Mutations in a minibinder against an Acinetobacter SPOR domain-containing protein

The target was a SPOR domain-containing protein from Acinetobacter haemolyticus.

Target sequence: MVIVEAPSEASAPVSNDPAAAVAAEENPPQPHQASFILQVRSYPDPDSADARRAEIILNGLSADVVKSVENGKIWYRVVSGPYDSQDAAVAAQQTLQHSGIDSIVVKR

Starting binder: SLRDRYVDIEVRERPIEIDGRPARNFRVFLRDRRGEEAEVSMNVNKDSQFRGLTPDRAIDIAIRALQ

Computed backbone of the complex, before any changes:
Amino acid sequence: MVIVEAPSEASAPVSNDPAAAVAAEENPPQPHQASFILQVRSYPDPDSADARRAEIILNGLSADVVKSVENGKIWYRVVSGPYDSQDAAVAAQQTLQHSGIDSIVVKR
Amino acid sequence: SLRDRYVDIEVRERPIEIDGRPARNFRVFLRDRRGEEAEVSMNVNKDSQFRGLTPDRAIDIAIRALQ
């Protein structure tokens, strides 16, 4: 129940099960493989970004909000991923598109 | 200009089909001054926020996405 610890009342201060988050980093993805991220939209306010993130999660996909700065303004960018392949990213993009949510695929 | 961060920028566009309907796909390939490469892909149909996309605008969108 690693995740329950974080969202509940400050919970178990010891992250003895940080392994869920750290496990992704302890044995990171192969460094030579490309990563693919969907970028959905940037919002000027965090609440709008969080609402969009929630919609993406309701479609069965991961989502996050990342801060970015453009022309001295803070923006809240909604993303989904990373995905291990272009096919996986495109499939996720199509899922969102079917729900009326545009996105772009960014490969790095 | 943000374009100055990149030593090579190429745009490829091709017709595609989305949900049985005609659309266009734009792929932007970029290499920065350190040699790091990236690719940004955009799909355009009549209902997309990208309707009327040009190669030049696709480049600007891609560069902003990489910031």
């Amino acid at each position: 129940m690693v995740i329950v610890e974080a969202p509940s009342e400050a919970s178990a201060p010891v992250s003895n099960d940080p392994a869920a988050a750290v496990a992704a980093e302890e044995n990171p993805p192969q460094p030579h493989q490309a990563s693919f991220i969907l970028q959905v939209r940037s919002y000027p306010d965090p609440d709008s970004a969080d609402a969009r993130r929630a919609e993406i999660i309701l479609n069965g996909l991961s989502a996050d909000v990342v801060k970015s700065v453009e022309n001295g303004k803070i923006w809240y960018r909604v993303v989904s991923g990373p995905y291990d392949s272009q096919d996986a990213a495109v499939a996720a993009q199509q899922t969102l598109q079917h729900s009326g949510i545009d996105s772009i695929v960014v490969k790095r | 200009s943000l374009r100055d961060r990149y030593v090579d920028i190429e745009v490829r566009e091709r017709p595609i089909e989305i949900d049985g309907r005609p659309a266009r796909n734009f792929r932007v390939f970029l290499r920065d001054r350190r040699g790091e490469e990236a690719e940004v892909s955009m799909n355009v149909n009549k209902d997309s926020q990208f309707r009327g996309l040009t190669p030049d605008r696709a480049i600007d969108i891609a560069i902003r996405a990489l910031q």

All structures and effects on binding described here were computational predictions, and none was measured.

With p.Glu39Tyr + p.Arg64Thr, the complex was predicted to form less readily than with the starting binder, which remained the template for further mutation. Tyr39, on the binder's third strand, kept the backbone pairing with target Lys107 and added a hydrogen bond to target Gln86. In the binder's helix, Thr64 gave up the arginine's salt bridge to target Glu70 and its backbone hydrogen bond to target Arg77. The binder also moved, losing contacts from its Val40 and Ala65, and the new bond apparently could not offset the combined losses.

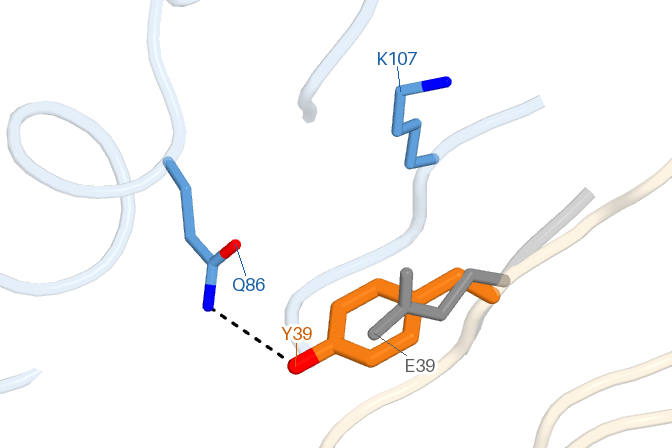
The p.Glu39Tyr site beside target Gln86 and Lys107, with the old side chain gray, the new one orange and target residues blue. Each close-up shows one of several predicted models, with close polar atoms joined by dashes; the text follows the consensus of the predictions, so the two can differ.

The p.Val40Glu + p.Ile61Trp candidate looked like a large step backward in the model, which could not place it reliably. Binder Val40 had rested against target Ile104 and Val106, while Ile61 had only grazed Ile104. A charge on that hydrophobic patch was a plausible cause, as was the bulk of tryptophan next to it.

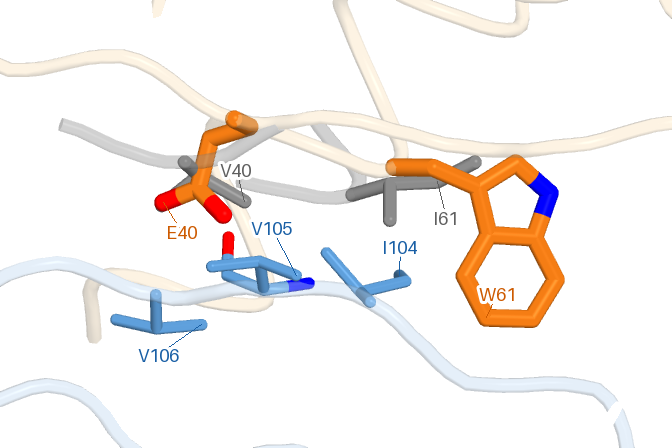
The p.Val40Glu and p.Ile61Trp sites with target Ile104, Val105 and Val106.

Per the model, p.Asn43His + p.Gln49Lys probably impaired recognition of the target severely. His43, on the third strand, turned a marginal contact with target Gln93 into packing and a hydrogen bond. In the following loop, Lys49 still lay against target Asp102 but lacked the backbone hydrogen bond that Gln49 had made to it. The binder shifted, and its Arg64 lost the bond to target Arg77. A positive charge near Asp102 did not appear to be enough.

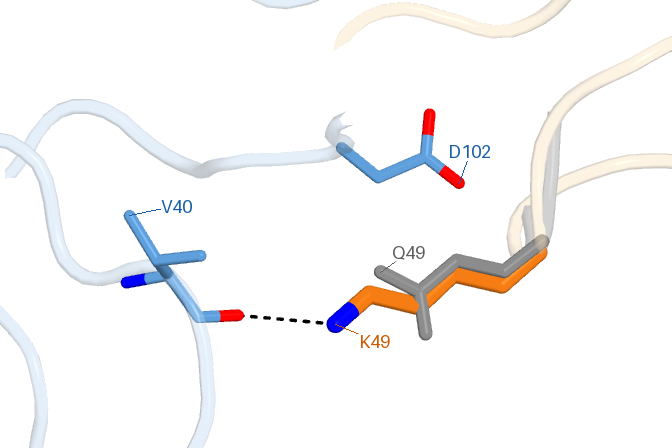
The p.Gln49Lys site with target Val40 and Asp102, the old binder laid onto the new pose.

With p.Glu37Tyr + p.Gln49Arg adopted, the target was expected to be held more tightly, and this candidate became the template. Tyr37, like the glutamate before it, only brushed target Arg108. Arg49 kept the glutamine's contacts and added hydrogen bonds to the backbone of target Val40 and Asp102, as suits a guanidinium group that can donate in several directions. In the adjusted pose, binder Ser48 also bonded to Asp102. The contacts pointed to Arg49 as the source of the gain, although it was not tested alone.

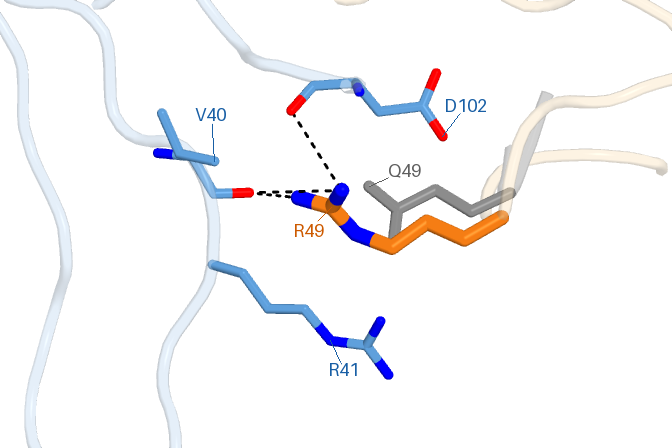
The p.Gln49Arg site with target Val40, Arg41 and Asp102.

When the binder took p.Tyr37Phe + p.Ile61Tyr, its complex was predicted to form far less readily. Phe37 remained at the fringe of target Arg108, and Tyr61 lost the isoleucine's faint contact with target Ile104. The binder moved, and both Arg64 and Ala65 lost their backbone bonds to target Arg77. An aromatic residue at 61 may have unsettled the helix, but the direct contacts explained little of so large a drop.

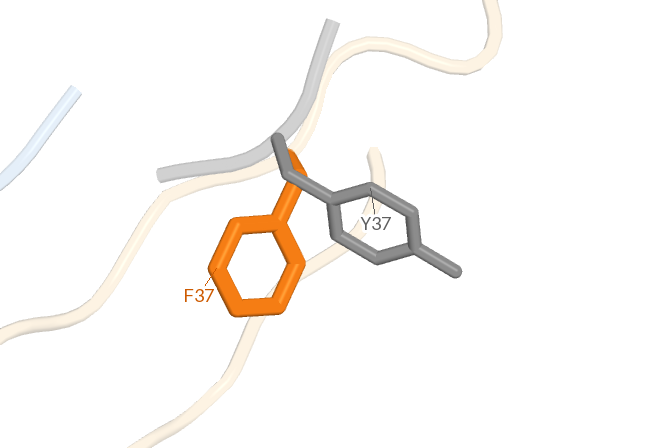
The p.Tyr37Phe site, with no target residue close enough to be drawn.

The modelled p.Val40Tyr + p.Arg64Tyr mutant looked like a major setback and had no dependable placement on the target. It replaced both the small side chain facing target Ile104 and Val106 and the salt-bridge partner of target Glu70. Tyrosine may have been too large for the valine's space, though the mutation at 64 could equally have contributed.

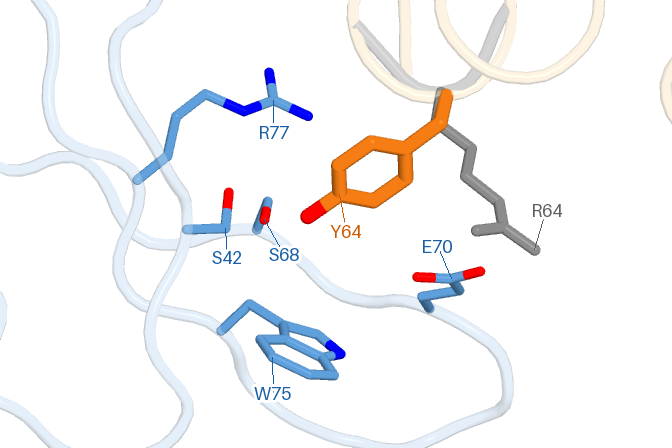
The p.Arg64Tyr site with target Glu70, Trp75 and Arg77 among its neighbors, the variant laid onto the earlier design's pose.

By the model's account, p.Ser41Tyr + p.Arg49Asp probably did serious harm to recognition. Tyr41 preserved the serine's backbone pairing with target Val105, added packing against Val105 and Gln86, and hydrogen-bonded to Gln86. Asp49 formed a salt bridge with target Arg41, but it lost the arginine's side-chain bonds to the target backbone and put a negative charge beside target Asp102. Binder Ala65 also let go of target Arg77. The loop mutation seemed the likelier culprit, and it may have masked any benefit from Tyr41.

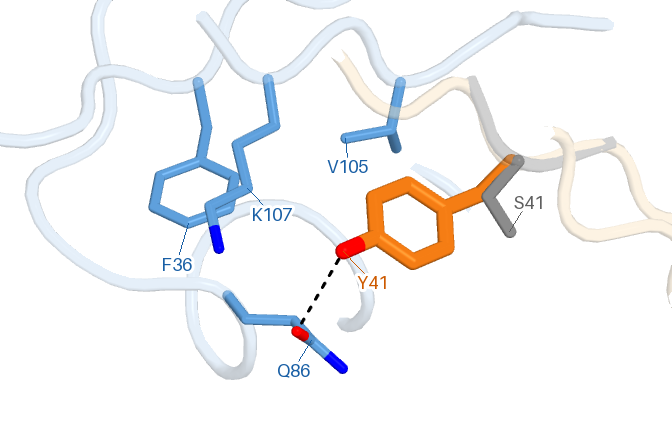
The p.Ser41Tyr site with target Phe36, Gln86, Val105 and Lys107, the old binder laid onto the new pose.

Adopting p.Ser48Arg + p.Leu66Gln was expected to leave the target held much more weakly, and no trustworthy complex emerged. Binder Ser48 had hydrogen-bonded to target Asp102, and Leu66, near the end of the helix, had contacted target Arg108 through both side chain and backbone. A second arginine beside Arg49 might have crowded the loop, but the two mutations could not be separated.

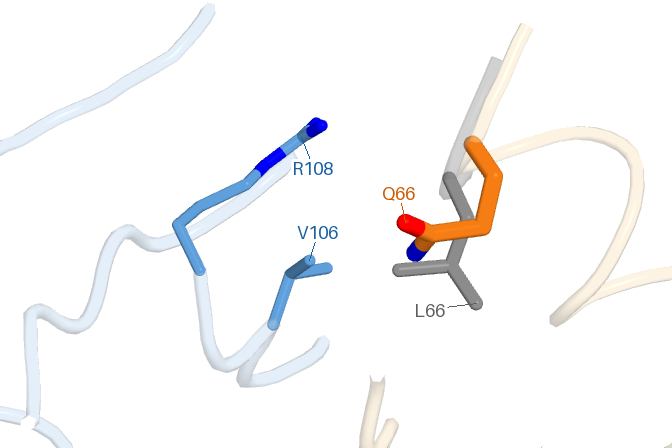
The p.Leu66Gln site with target Val106 and Arg108.

For a binder carrying p.Asp19Glu + p.Arg49Lys, the complex was computed to form far less readily. Glu19, in a loop, retained the hydrogen bond to target His98 and added packing against it. Lys49 kept the backbone bond and packing at target Asp102, but not the arginine's side-chain bonds to the backbone of target Val40 and Asp102, and the binder changed position. Since the charge was conserved, the result suggested that arginine's shape and hydrogen bonding mattered.

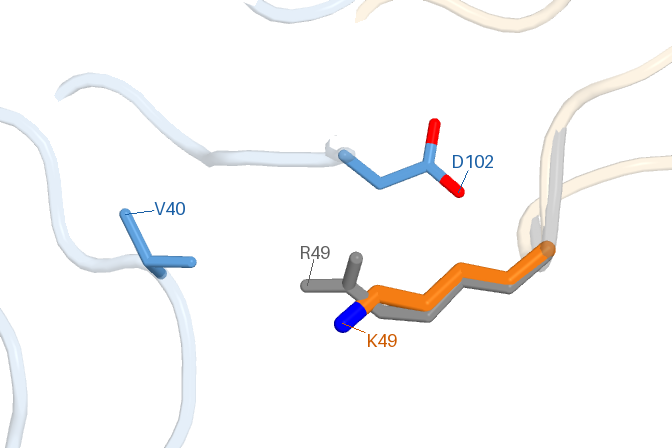
The p.Arg49Lys site with target Val40 and Asp102, the old binder laid onto the new pose.

The p.Asp47Asn + p.Leu66Asp mutant looked like a wash in the prediction and was not carried forward. Asn47 lost a marginal loop contact with target Asp102, and binder Ser48 lost its hydrogen bond to the same residue. Asp66 kept the backbone bond to target Arg108 and exchanged leucine's packing for a salt bridge. Either both mutations were mild or their effects cancelled.

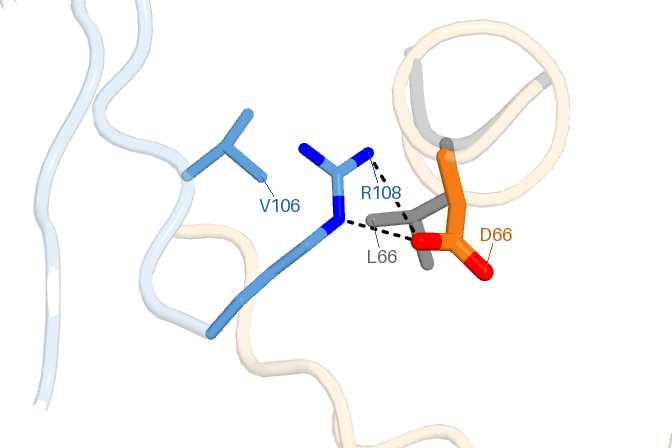
The p.Leu66Asp site with target Val106 and Arg108.

Per the model, p.Asp19Leu + p.Ser41Met probably enhanced recognition, and the candidate became the new template. Leu19 replaced a hydrogen bond to target His98 with nonpolar contact. Met41 kept the backbone pairing with target Val105, laid its long, flexible side chain against target Val90 and Val105, and gained a backbone bond to target Gln93. Binder Ile18 reached target Gln94, Asn43 bonded to target Gln97, and Phe50 met target Asp102. Broader coverage of the target's helical face appeared to outweigh the loss of the bonds from binder Arg64 and Ala65 to target Arg77.

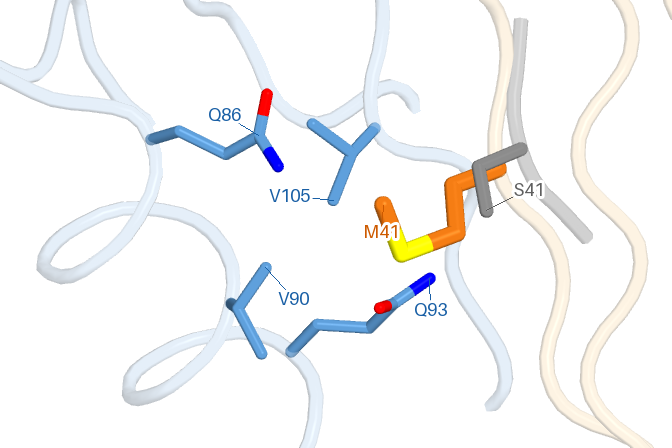
The p.Ser41Met site with target Gln86, Val90, Gln93 and Val105.

With p.Asn43Ser + p.Phe50Gln in place, the predicted hold on the target was far weaker, and the binder found no reliable position. Binder Asn43 had hydrogen-bonded to target Gln93 and Gln97, while Phe50 had covered target Asp102 and Ile104. Serine may have been too short to reach Gln93, and glutamine offered much less nonpolar surface to Ile104, so either could have been responsible.

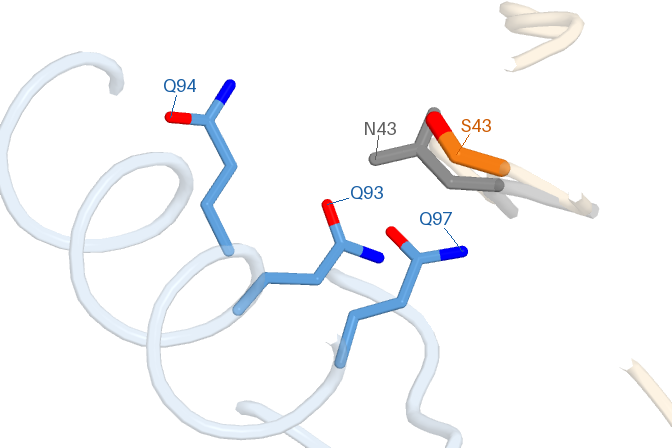
The p.Asn43Ser site with target Gln93, Gln94 and Gln97.

When the binder underwent p.Arg34Leu + p.Arg49Asn, its complex was predicted to form much less readily. Loop position 34 made no lasting target contact with either residue. In this template, Arg49 had bonded to the backbone of target Val40 and Asp102, formed a salt bridge with Asp102, and lain against target Arg41 despite their like charges. The short, neutral Asn49 retained only a backbone bond to Asp102, which probably accounted for much of the drop. The binder also shifted, and its Met41 lost the bond to target Gln93.

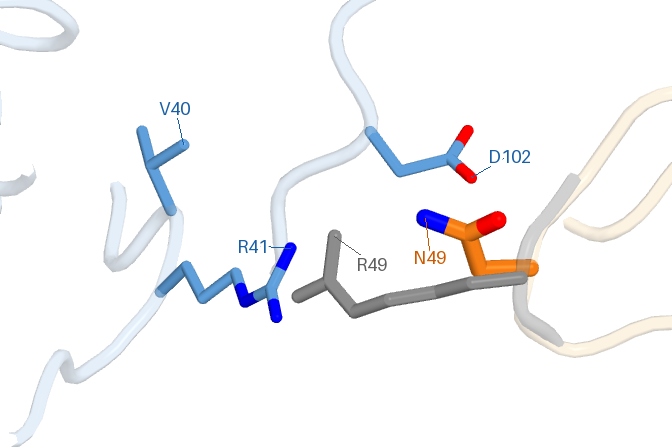
The p.Arg49Asn site with target Val40, Arg41 and Asp102.

The p.Ser1Gln + p.Arg34Asp mutant looked like a step backward in the model. Neither loop position had a steady target contact before or after, so direct contacts did not explain the result. The binder nevertheless moved, bringing its Arg49 against target Ile3 and breaking the bond from Met41 to target Gln93. An indirect effect of the charge reversal was possible.

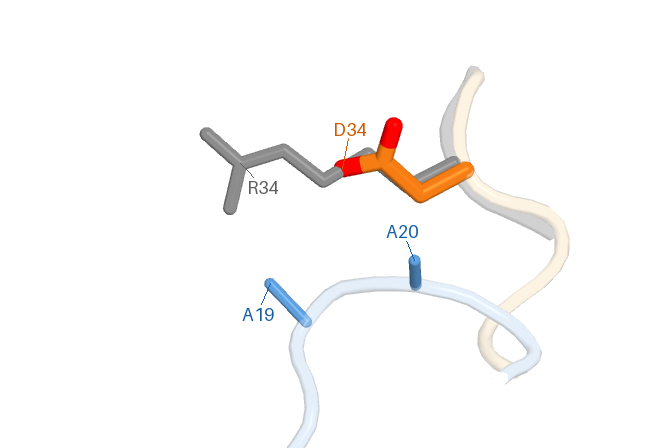
The p.Arg34Asp site with target Ala19 and Ala20, the old binder laid onto the new pose.

According to the model, p.Met41Leu + p.Leu66Asn probably impaired recognition. Leu41 kept the backbone bonds and the packing against target Val105, but in the altered pose it no longer reached target Val90. Asn66 kept the backbone bond to target Arg108 and traded packing for another hydrogen bond. Because aspartate had been tolerated at 66, leucine's shorter reach at 41 was the more appealing explanation, though an unproven one.

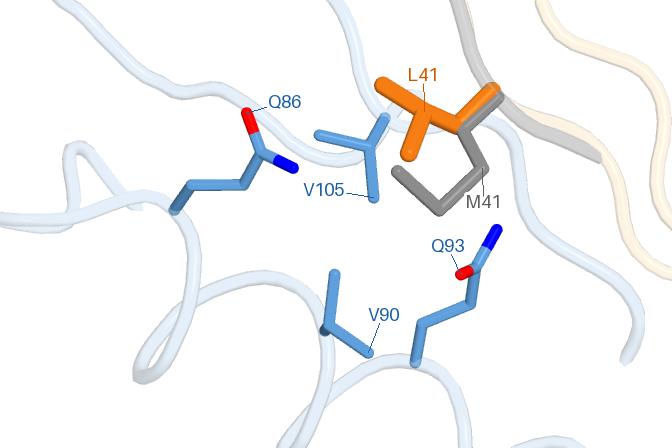
The p.Met41Leu site with target Gln86, Val90, Gln93 and Val105.

With p.Glu39Lys + p.Arg64Met, the target was expected to be held about equally tightly, and the template was retained. Lys39 preserved the backbone pairing with target Lys107, lost the packing against it and hydrogen-bonded to target Gln86. Met64 gave up the salt bridge to target Glu70 and only skimmed target Arg77. Meanwhile, binder Met41 gained contact with Gln86, and Ala65 gained a backbone bond to target Arg108. The salt bridge therefore seemed dispensable here, perhaps because these gains compensated.

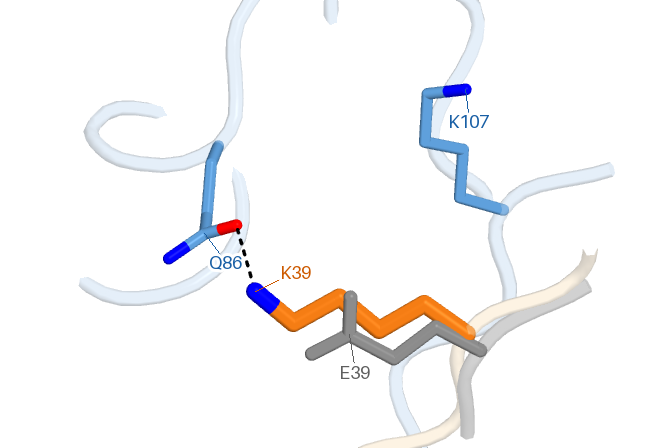
The p.Glu39Lys site with target Gln86 and Lys107.

The best design overall carried p.Asp19Leu + p.Glu37Tyr + p.Ser41Met + p.Gln49Arg. It was predicted to bind far better than the starting binder, with a confidently modelled interface.

Final binder: SLRDRYVDIEVRERPIEILGRPARNFRVFLRDRRGEYAEVMMNVNKDSRFRGLTPDRAIDIAIRALQ

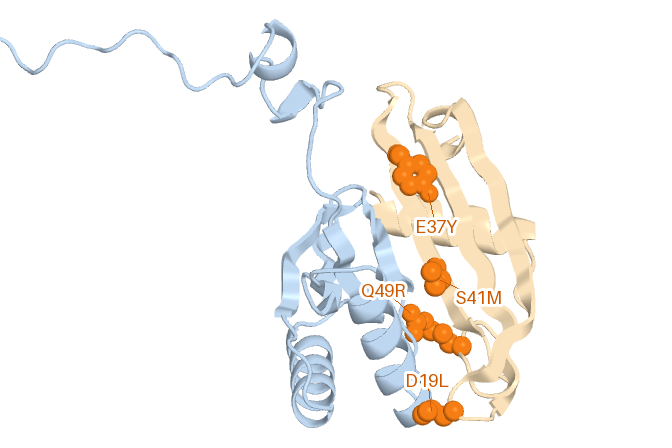
The whole final complex, with the target pale blue, the binder pale orange and the side chains that differ from the start as orange spheres.

Taken together, the predictions favored a binder strand that paired through positions 39 and 41 with target Lys107 and Val105, with Val40, Met42 and Phe50 covering target Ile104 and Val106. They favored a long, flexible hydrophobic side chain at binder position 41 to reach target Val90, and Ile18, Leu19 and Asn43 along the target helix from Gln93 to His98. The clearest preference was for arginine at binder position 49, bonding to target Asp102 and the nearby backbone, as every candidate with lysine, aspartate or asparagine there fared far worse. Binder positions 39, 64 and 66 tolerated some substitutions. Because mutations came in pairs, the other cautions were less certain, but the predictions argued against charge or bulk at binder position 40, aromatics at 61, arginine at 48, acid at 34, and replacing Asn43 and Phe50 together.